The target is a YsxB-like protein: MIKLTSQSNGDQIRIMVSGHAGAGPHGYDLVCAAVSALTQSLEINAERAETFDKAGLSEIDMPYCIVNMVLYKAYLRSMRVLADQYPDNIAIGDIAEDQE

The starting design is a 78-residue minibinder: SEEERYRERAKRLARDLLEEAREKGLSPEETIARILERMRKLRNSEEALYIVLYFNRGIVELVRTGSPEEALERFERQ

Predicted complex (target, then binder):
Amino acid sequence: MIKLTSQSNGDQIRIMVSGHAGAGPHGYDLVCAAVSALTQSLEINAERAETFDKAGLSEIDMPYCIVNMVLYKAYLRSMRVLADQYPDNIAIGDIAEDQE
Amino acid sequence: SEEERYRERAKRLARDLLEEAREKGLSPEETIARILERMRKLRNSEEALYIVLYFNRGIVELVRTGSPEEALERFERQ
Repeated sequence: MIKLTSQSNGDQIRIMVSGHAGAGPHGYDLVCAAVSALTQSLEINAERAETFDKAGLSEIDMPYCIVNMVLYKAYLRSMRVLADQYPDNIAIGDIAEDQE
Repeated sequence: SEEERYRERAKRLARDLLEEAREKGLSPEETIARILERMRKLRNSEEALYIVLYFNRGIVELVRTGSPEEALERFERQ
């Protein structure tokens, strides 16, 4: 099961996602492939992001700025769409957003 | 406006990727991998941000439909 949590405030955005590196026999787990690609999209394109990746665990820590907020909101929306369609595969955990 | 030009070009690039995937009979997974590969080659620019957003939209549609053909149809209805 893929699990997503995040925390954001006026300084930093931190994202943790796990369970997305699994490829079953025959590599048919499209949901995992998509989550991995969406997460890598964020890692590639975020400004001044610090990333940590190992075996199905990804952590992204990035400063709060306009570009990063746009990418983050799009990522959350994408993950919610997938979780709504695949509730047995994706669990959206705590999404903690503090205002500045 | 320049912003409109960036959005139109970005949407077309994503559409063209989905169209090519349909024409070549690529699996959704192969199509997603191809999108990510193109994303890694983008140069840092304002236009690139729009391209990333539309590429991500394409990935979501591929998952929702399981098919480059249906993903393309949904993508164009935006």

The site is largely helical. The binder's second helix lies against target residues L30, A37, Q40, S41 and I44, while its third covers a mostly nonpolar surface that includes A34, L38, L71, V81, L82 and Y86. All structures and binding effects described here are computed rather than measured. Each mutant is compared with its parent, the best design up to that point.

Bearing E29->Y, I59->F and V63->D, the binder is predicted to bind far less strongly. In the parent, E29 touches target L30, I59 rests on A34 and L38, and V63 sits among L30, V31, A34, L82 and Y86. The mutant has no reliable docked position. Burying a charge at 63 or crowding a ring into 59 could be responsible, but the effects cannot be separated.

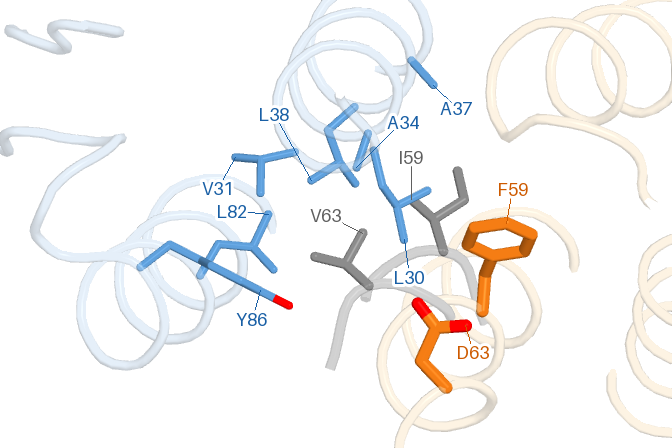
V63->D and I59->F laid onto the parent's pose near target L30, A34, L38 and Y86, with old side chains gray, new ones orange and target residues blue. Dashes in these pictures mark polar contacts in a single prediction; some don't hold up in repeat predictions, and the text doesn't count them.

Grafting R22->E onto the parent improves its predicted grip, and the mutation is kept. This first-helix position makes no lasting contact with the target in either form, so the contacts do not explain the benefit of reversing its charge.

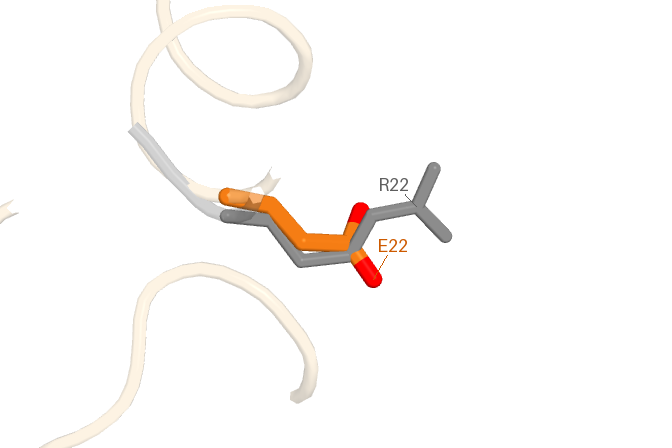
R22->E, with no target residue close enough to draw.

With E46->P in place, the binder is expected to underperform the parent. Neither loop residue engages the target. Elsewhere, binder R43 gains contact with target I44, while L49 and L53 leave target V70 and R57 moves away from target R77. Proline may be shifting the neighboring helices.

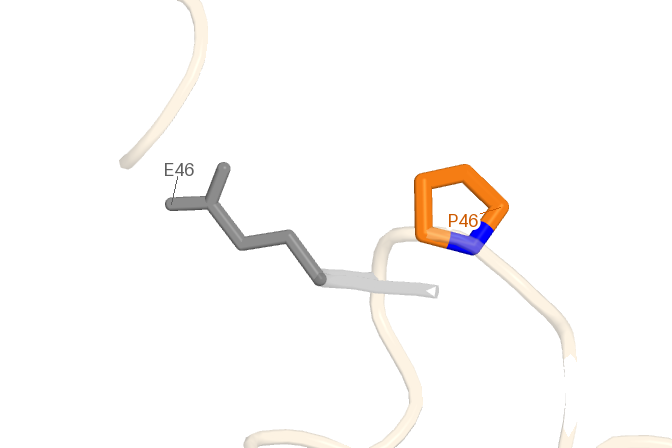
E46->P, with no target residue in range.

Bearing I51->V, the binder has a lower computed affinity. The mutation removes a methyl group from the third helix, but neither side chain holds the target, and the cause is unclear.

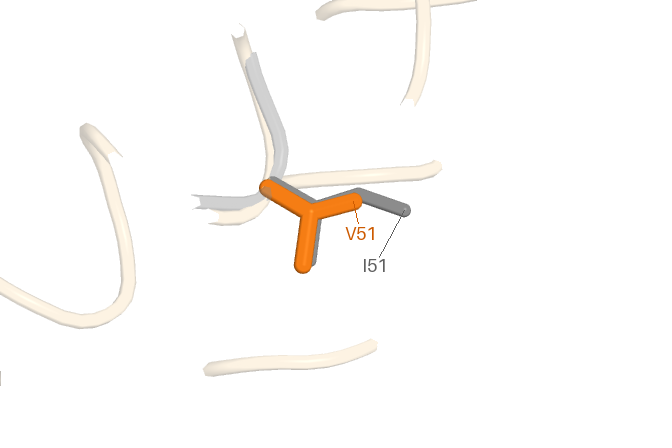
I51->V, with no target residue in range.

Introducing I59->W greatly loosens the predicted grip. Isoleucine fits against target A34 and L38, whereas the tryptophan mutant cannot be placed with confidence. The double ring is probably too large for this space.

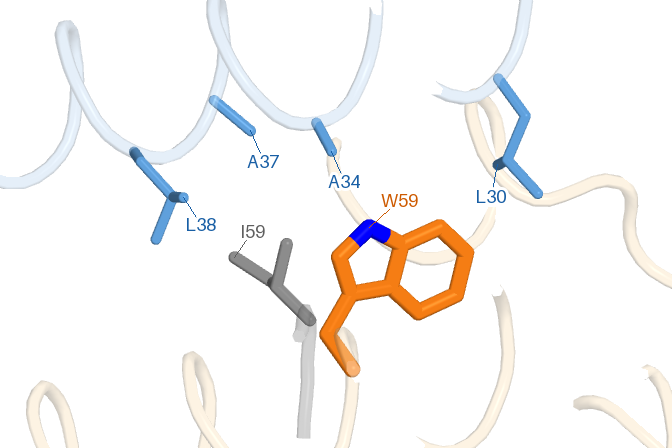
I59->W laid onto the parent's pose beside target L30, A34, A37 and L38.

With L53->G in place, the binder falls short of the parent in modelled binding. Position 53 loses its contact with target V70, binder L49 trades V70 for V67, and the hydrogen bond from binder N56 to target S41 disappears. Besides removing nonpolar surface, flexible glycine may destabilize the third helix.

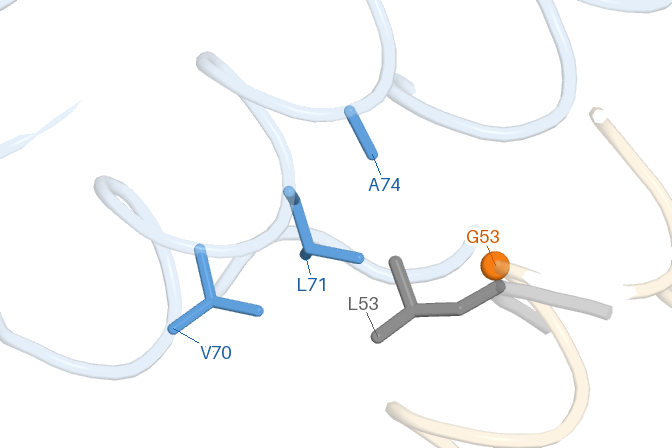
L53->G beside target V70, L71 and A74.

Bearing K41->E, N44->G and I51->V, the binder is predicted to bind more strongly, and all three are carried forward. None contacts the target steadily. The shifts elsewhere, including binder R43 meeting target I44, match those of the unfavorable E46->P mutant and so cannot alone explain the gain. Glycine may ease the turn at loop position 44, but no single mutation can be credited.

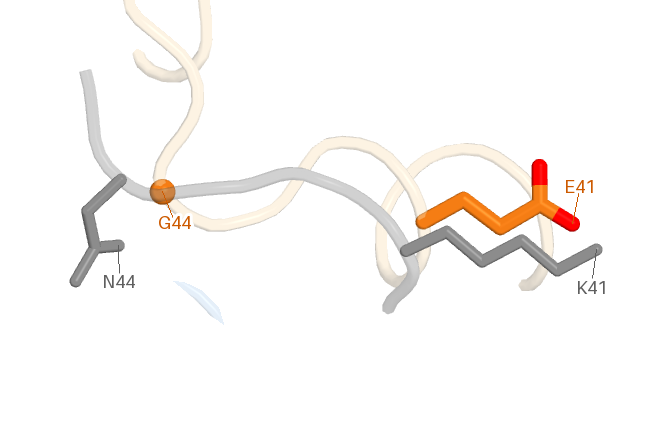
N44->G and K41->E, with no target residue in range.

Grafting L36->F onto this new parent loosens its computed grip. Leucine lies against target A37 and Q40, whereas phenylalanine leaves A37 and spreads over Q40, S41 and I44. Binder L49 regains target V70, but R40 loses its hydrogen bond to target Q40 and I59 loses target L38. The larger ring seems to disturb the surrounding fit.

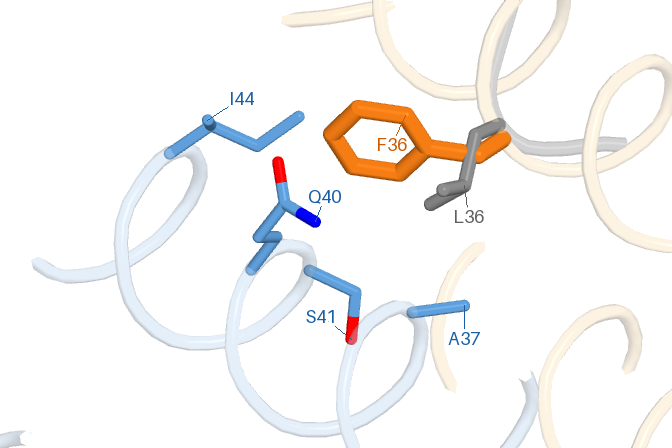
L36->F beside target A37, Q40, S41 and I44.

With V63->Y in place, the binder is expected to fall far behind the parent. Valine nestles among target L30, A34, L82 and Y86, with its backbone hydrogen-bonded to Y86. Tyrosine yields no convincing complex, suggesting that this hollow cannot take a large ring.

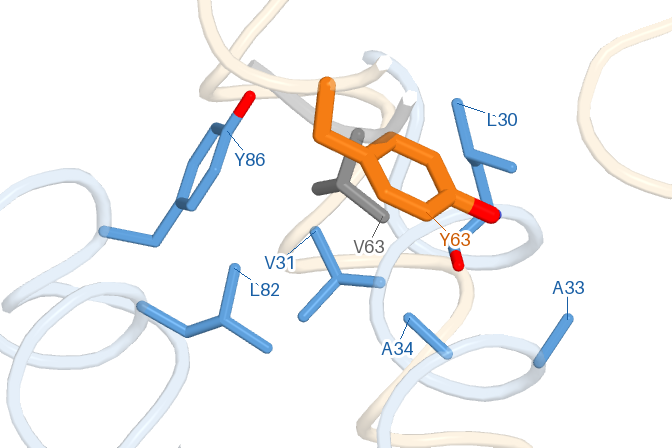
V63->Y laid onto the parent's pose among target L30, A34, L82 and Y86.

Bearing I59->L, the binder has a far lower predicted affinity. Leucine retains target A34 and L38 and adds A37, but on the binder's second helix E29 loses target L30 and I32 loses target A34. Since leucine and isoleucine are isomers, the position of the branch apparently matters even when size is unchanged.

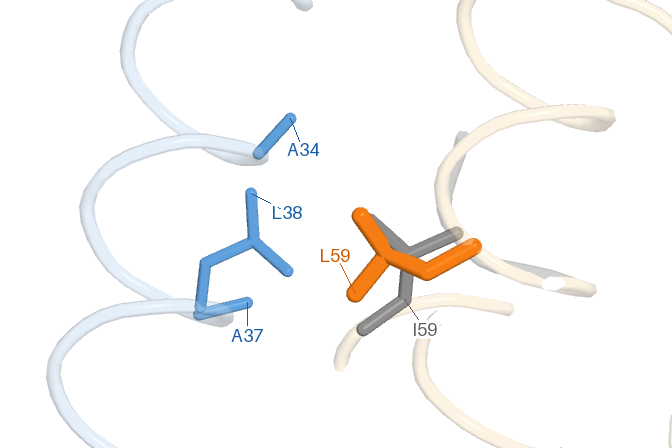
I59->L beside target A34, A37 and L38.

Introducing M39->F sharply weakens the modelled grip. Both side chains rest on target S41, but with phenylalanine that serine loses its hydrogen bond to binder N56. The ring may obstruct a polar group while offering it no replacement partner.

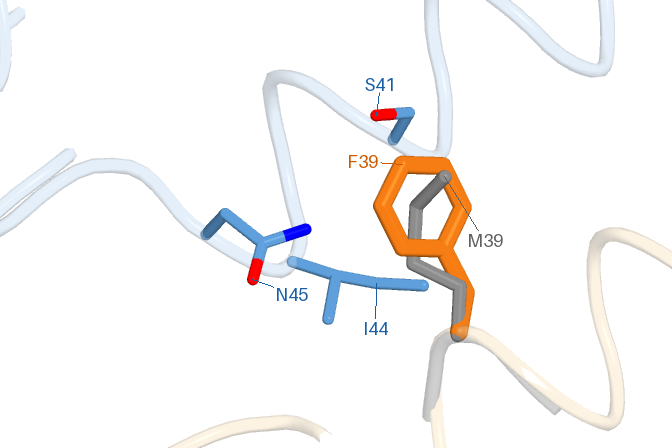
M39->F beside target S41, I44 and N45.

With I59->M in place, the binder is predicted to underperform the parent by a wide margin. Methionine touches target A37 instead of A34 and L38. Although it is also hydrophobic, its flexible, unbranched chain seems unable to reproduce the compact fit of isoleucine.

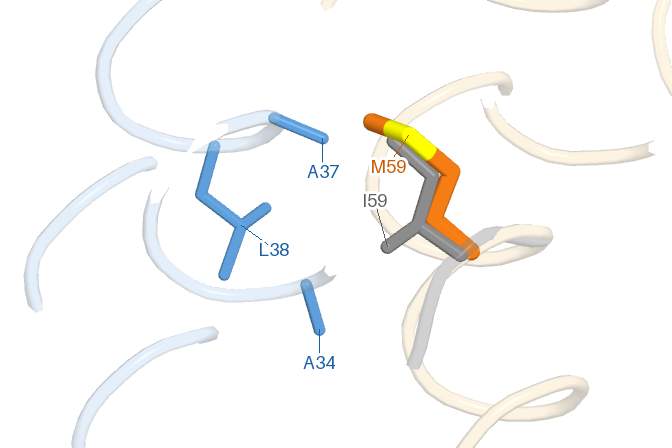
I59->M beside target A34, A37 and L38.

Bearing I32->V, the binder is expected to bind far less strongly. Isoleucine presses against target A34, while valine only grazes L30, A33 and A37. Alanine projects very little from a helix, so the binder probably needs the longer side chain to reach it.

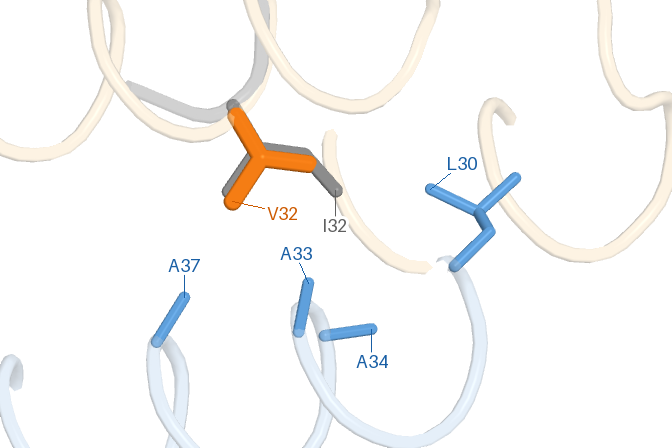
I32->V beside target L30, A33, A34 and A37.

Grafting V63->F onto the parent greatly loosens its predicted grip. The packing of valine against target L30, A34, L82 and Y86 gives way to an uncertain binding arrangement. Phenylalanine lacks the hydroxyl of tyrosine yet fares similarly, which points to bulk as the shared problem.

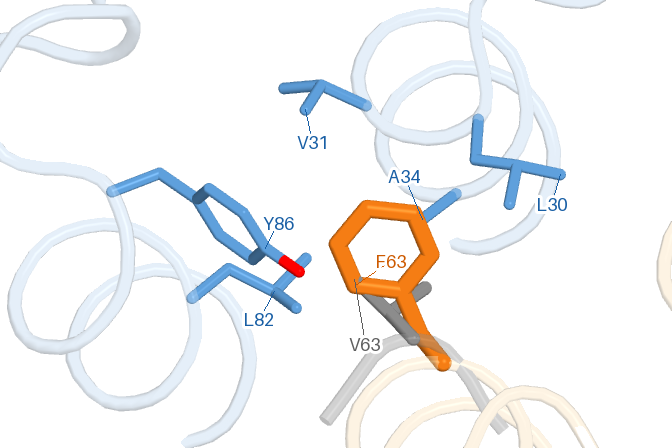
V63->F laid onto the parent's pose among target L30, V31, A34, L82 and Y86.

With E46->P in place on the current parent, the mutant is predicted to outbind it, and the proline is kept. Position 46 again has no steady target contact. The same mutation was unfavorable before K41->E, N44->G and I51->V were present, so its effect depends on the background. Perhaps the nearby G44 lets the loop accommodate a rigid proline.

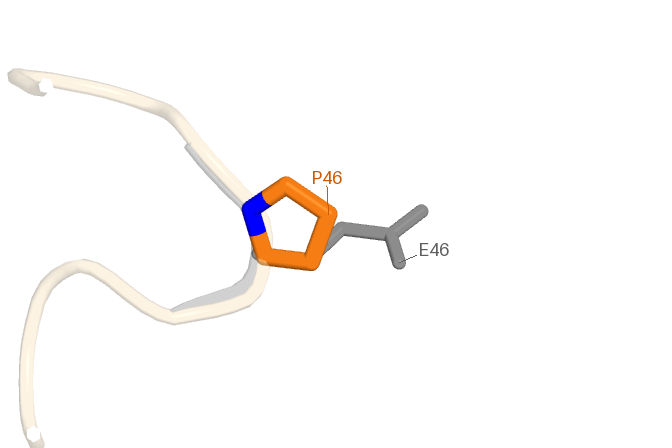
E46->P, with no target residue near enough to show.

Bearing L49->V, the binder has about the same computed affinity, and the parent is retained. Leucine leans on target L71, whereas valine merely brushes V67, V70 and L71. Close packing at this position seems to contribute little.

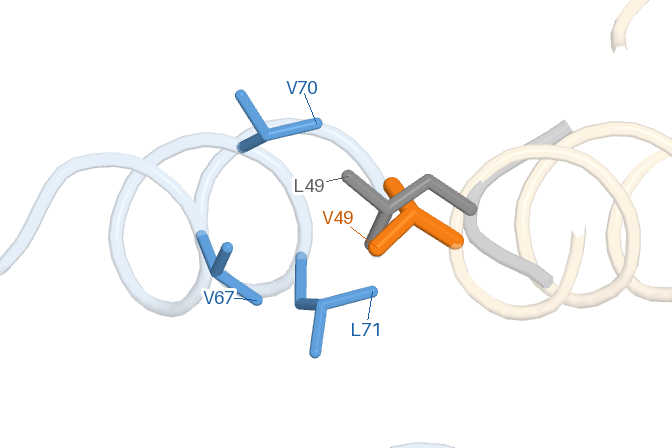
L49->V beside target V67, V70 and L71.

Grafting P28->G, E29->M and R64->I onto the parent greatly weakens its modelled grip. Binder P28 and E29 both cover target L30, but glycine scarcely reaches it and methionine turns to target Y28. Isoleucine at 64 touches target V81 and Q85 without the hydrogen bonds that arginine makes to Q85. Binder V60 gains target L38, while R40 loses its bond to target Q40. Any of the mutations could contribute to the decline.

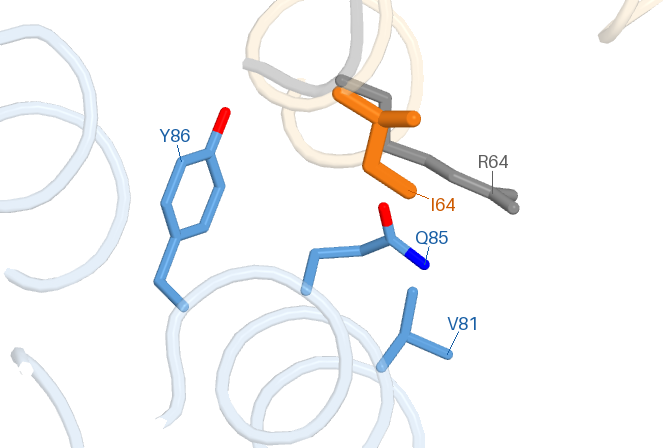
R64->I beside target V81, Q85 and Y86.

With M39->D in place, the binder is predicted to outbind the parent, and the mutation is kept. Methionine simply rests on target S41, whereas aspartate hydrogen-bonds to both S41 and N45. Binder L36 also gains contact with S41, and R43 with N45, although I32 loses target A33. As with M39->F, the bond from binder N56 to S41 is lost, but the carboxylate supplies a replacement, which may explain the different outcomes.

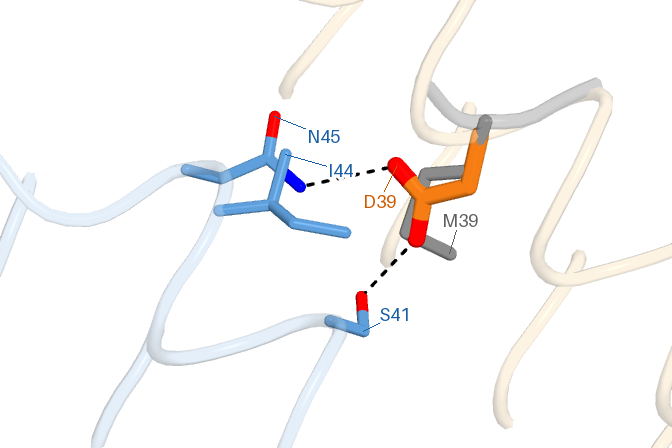
M39->D beside target S41, I44 and N45.

This mutant is the best design overall and is predicted to bind far more strongly than the starting design. It carries R22->E, M39->D, K41->E, N44->G, E46->P and I51->V: SEEERYRERAKRLARDLLEEAEEKGLSPEETIARILERDRELRGSPEALYVVLYFNRGIVELVRTGSPEEALERFERQ

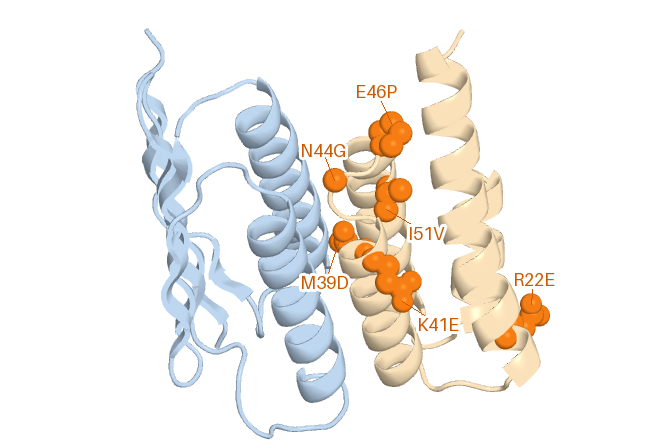
The final complex, with the target pale blue, the binder pale orange and the side chains that differ from the start shown as orange spheres.

Against this target, the predictions favor closely fitted, branched aliphatic side chains on the nonpolar surface. Binder I32 reaches target A34, I59 covers A34 and L38, and V63 occupies the hollow formed by L30, L82 and Y86. Leucine is preferred to phenylalanine at binder position 36. The target's polar groups are best met by hydrogen-bonding partners, most clearly aspartate at 39 for target S41 and N45. The best design also bonds R43 to the backbone of target I44 and R64 to target Q85, and keeps P28 and E29 over target L30, although these binder residues are not tested singly.

The predictions disfavor aromatic rings at binder positions 36, 39, 59 and 63, glycine at 53, and even conservative changes such as valine at 32 or leucine or methionine at 59. Position 49 tolerates a smaller side chain. Positions outside the interface also affect predicted binding, and a mutation there, such as proline at 46, is best judged in the sequence that will carry it.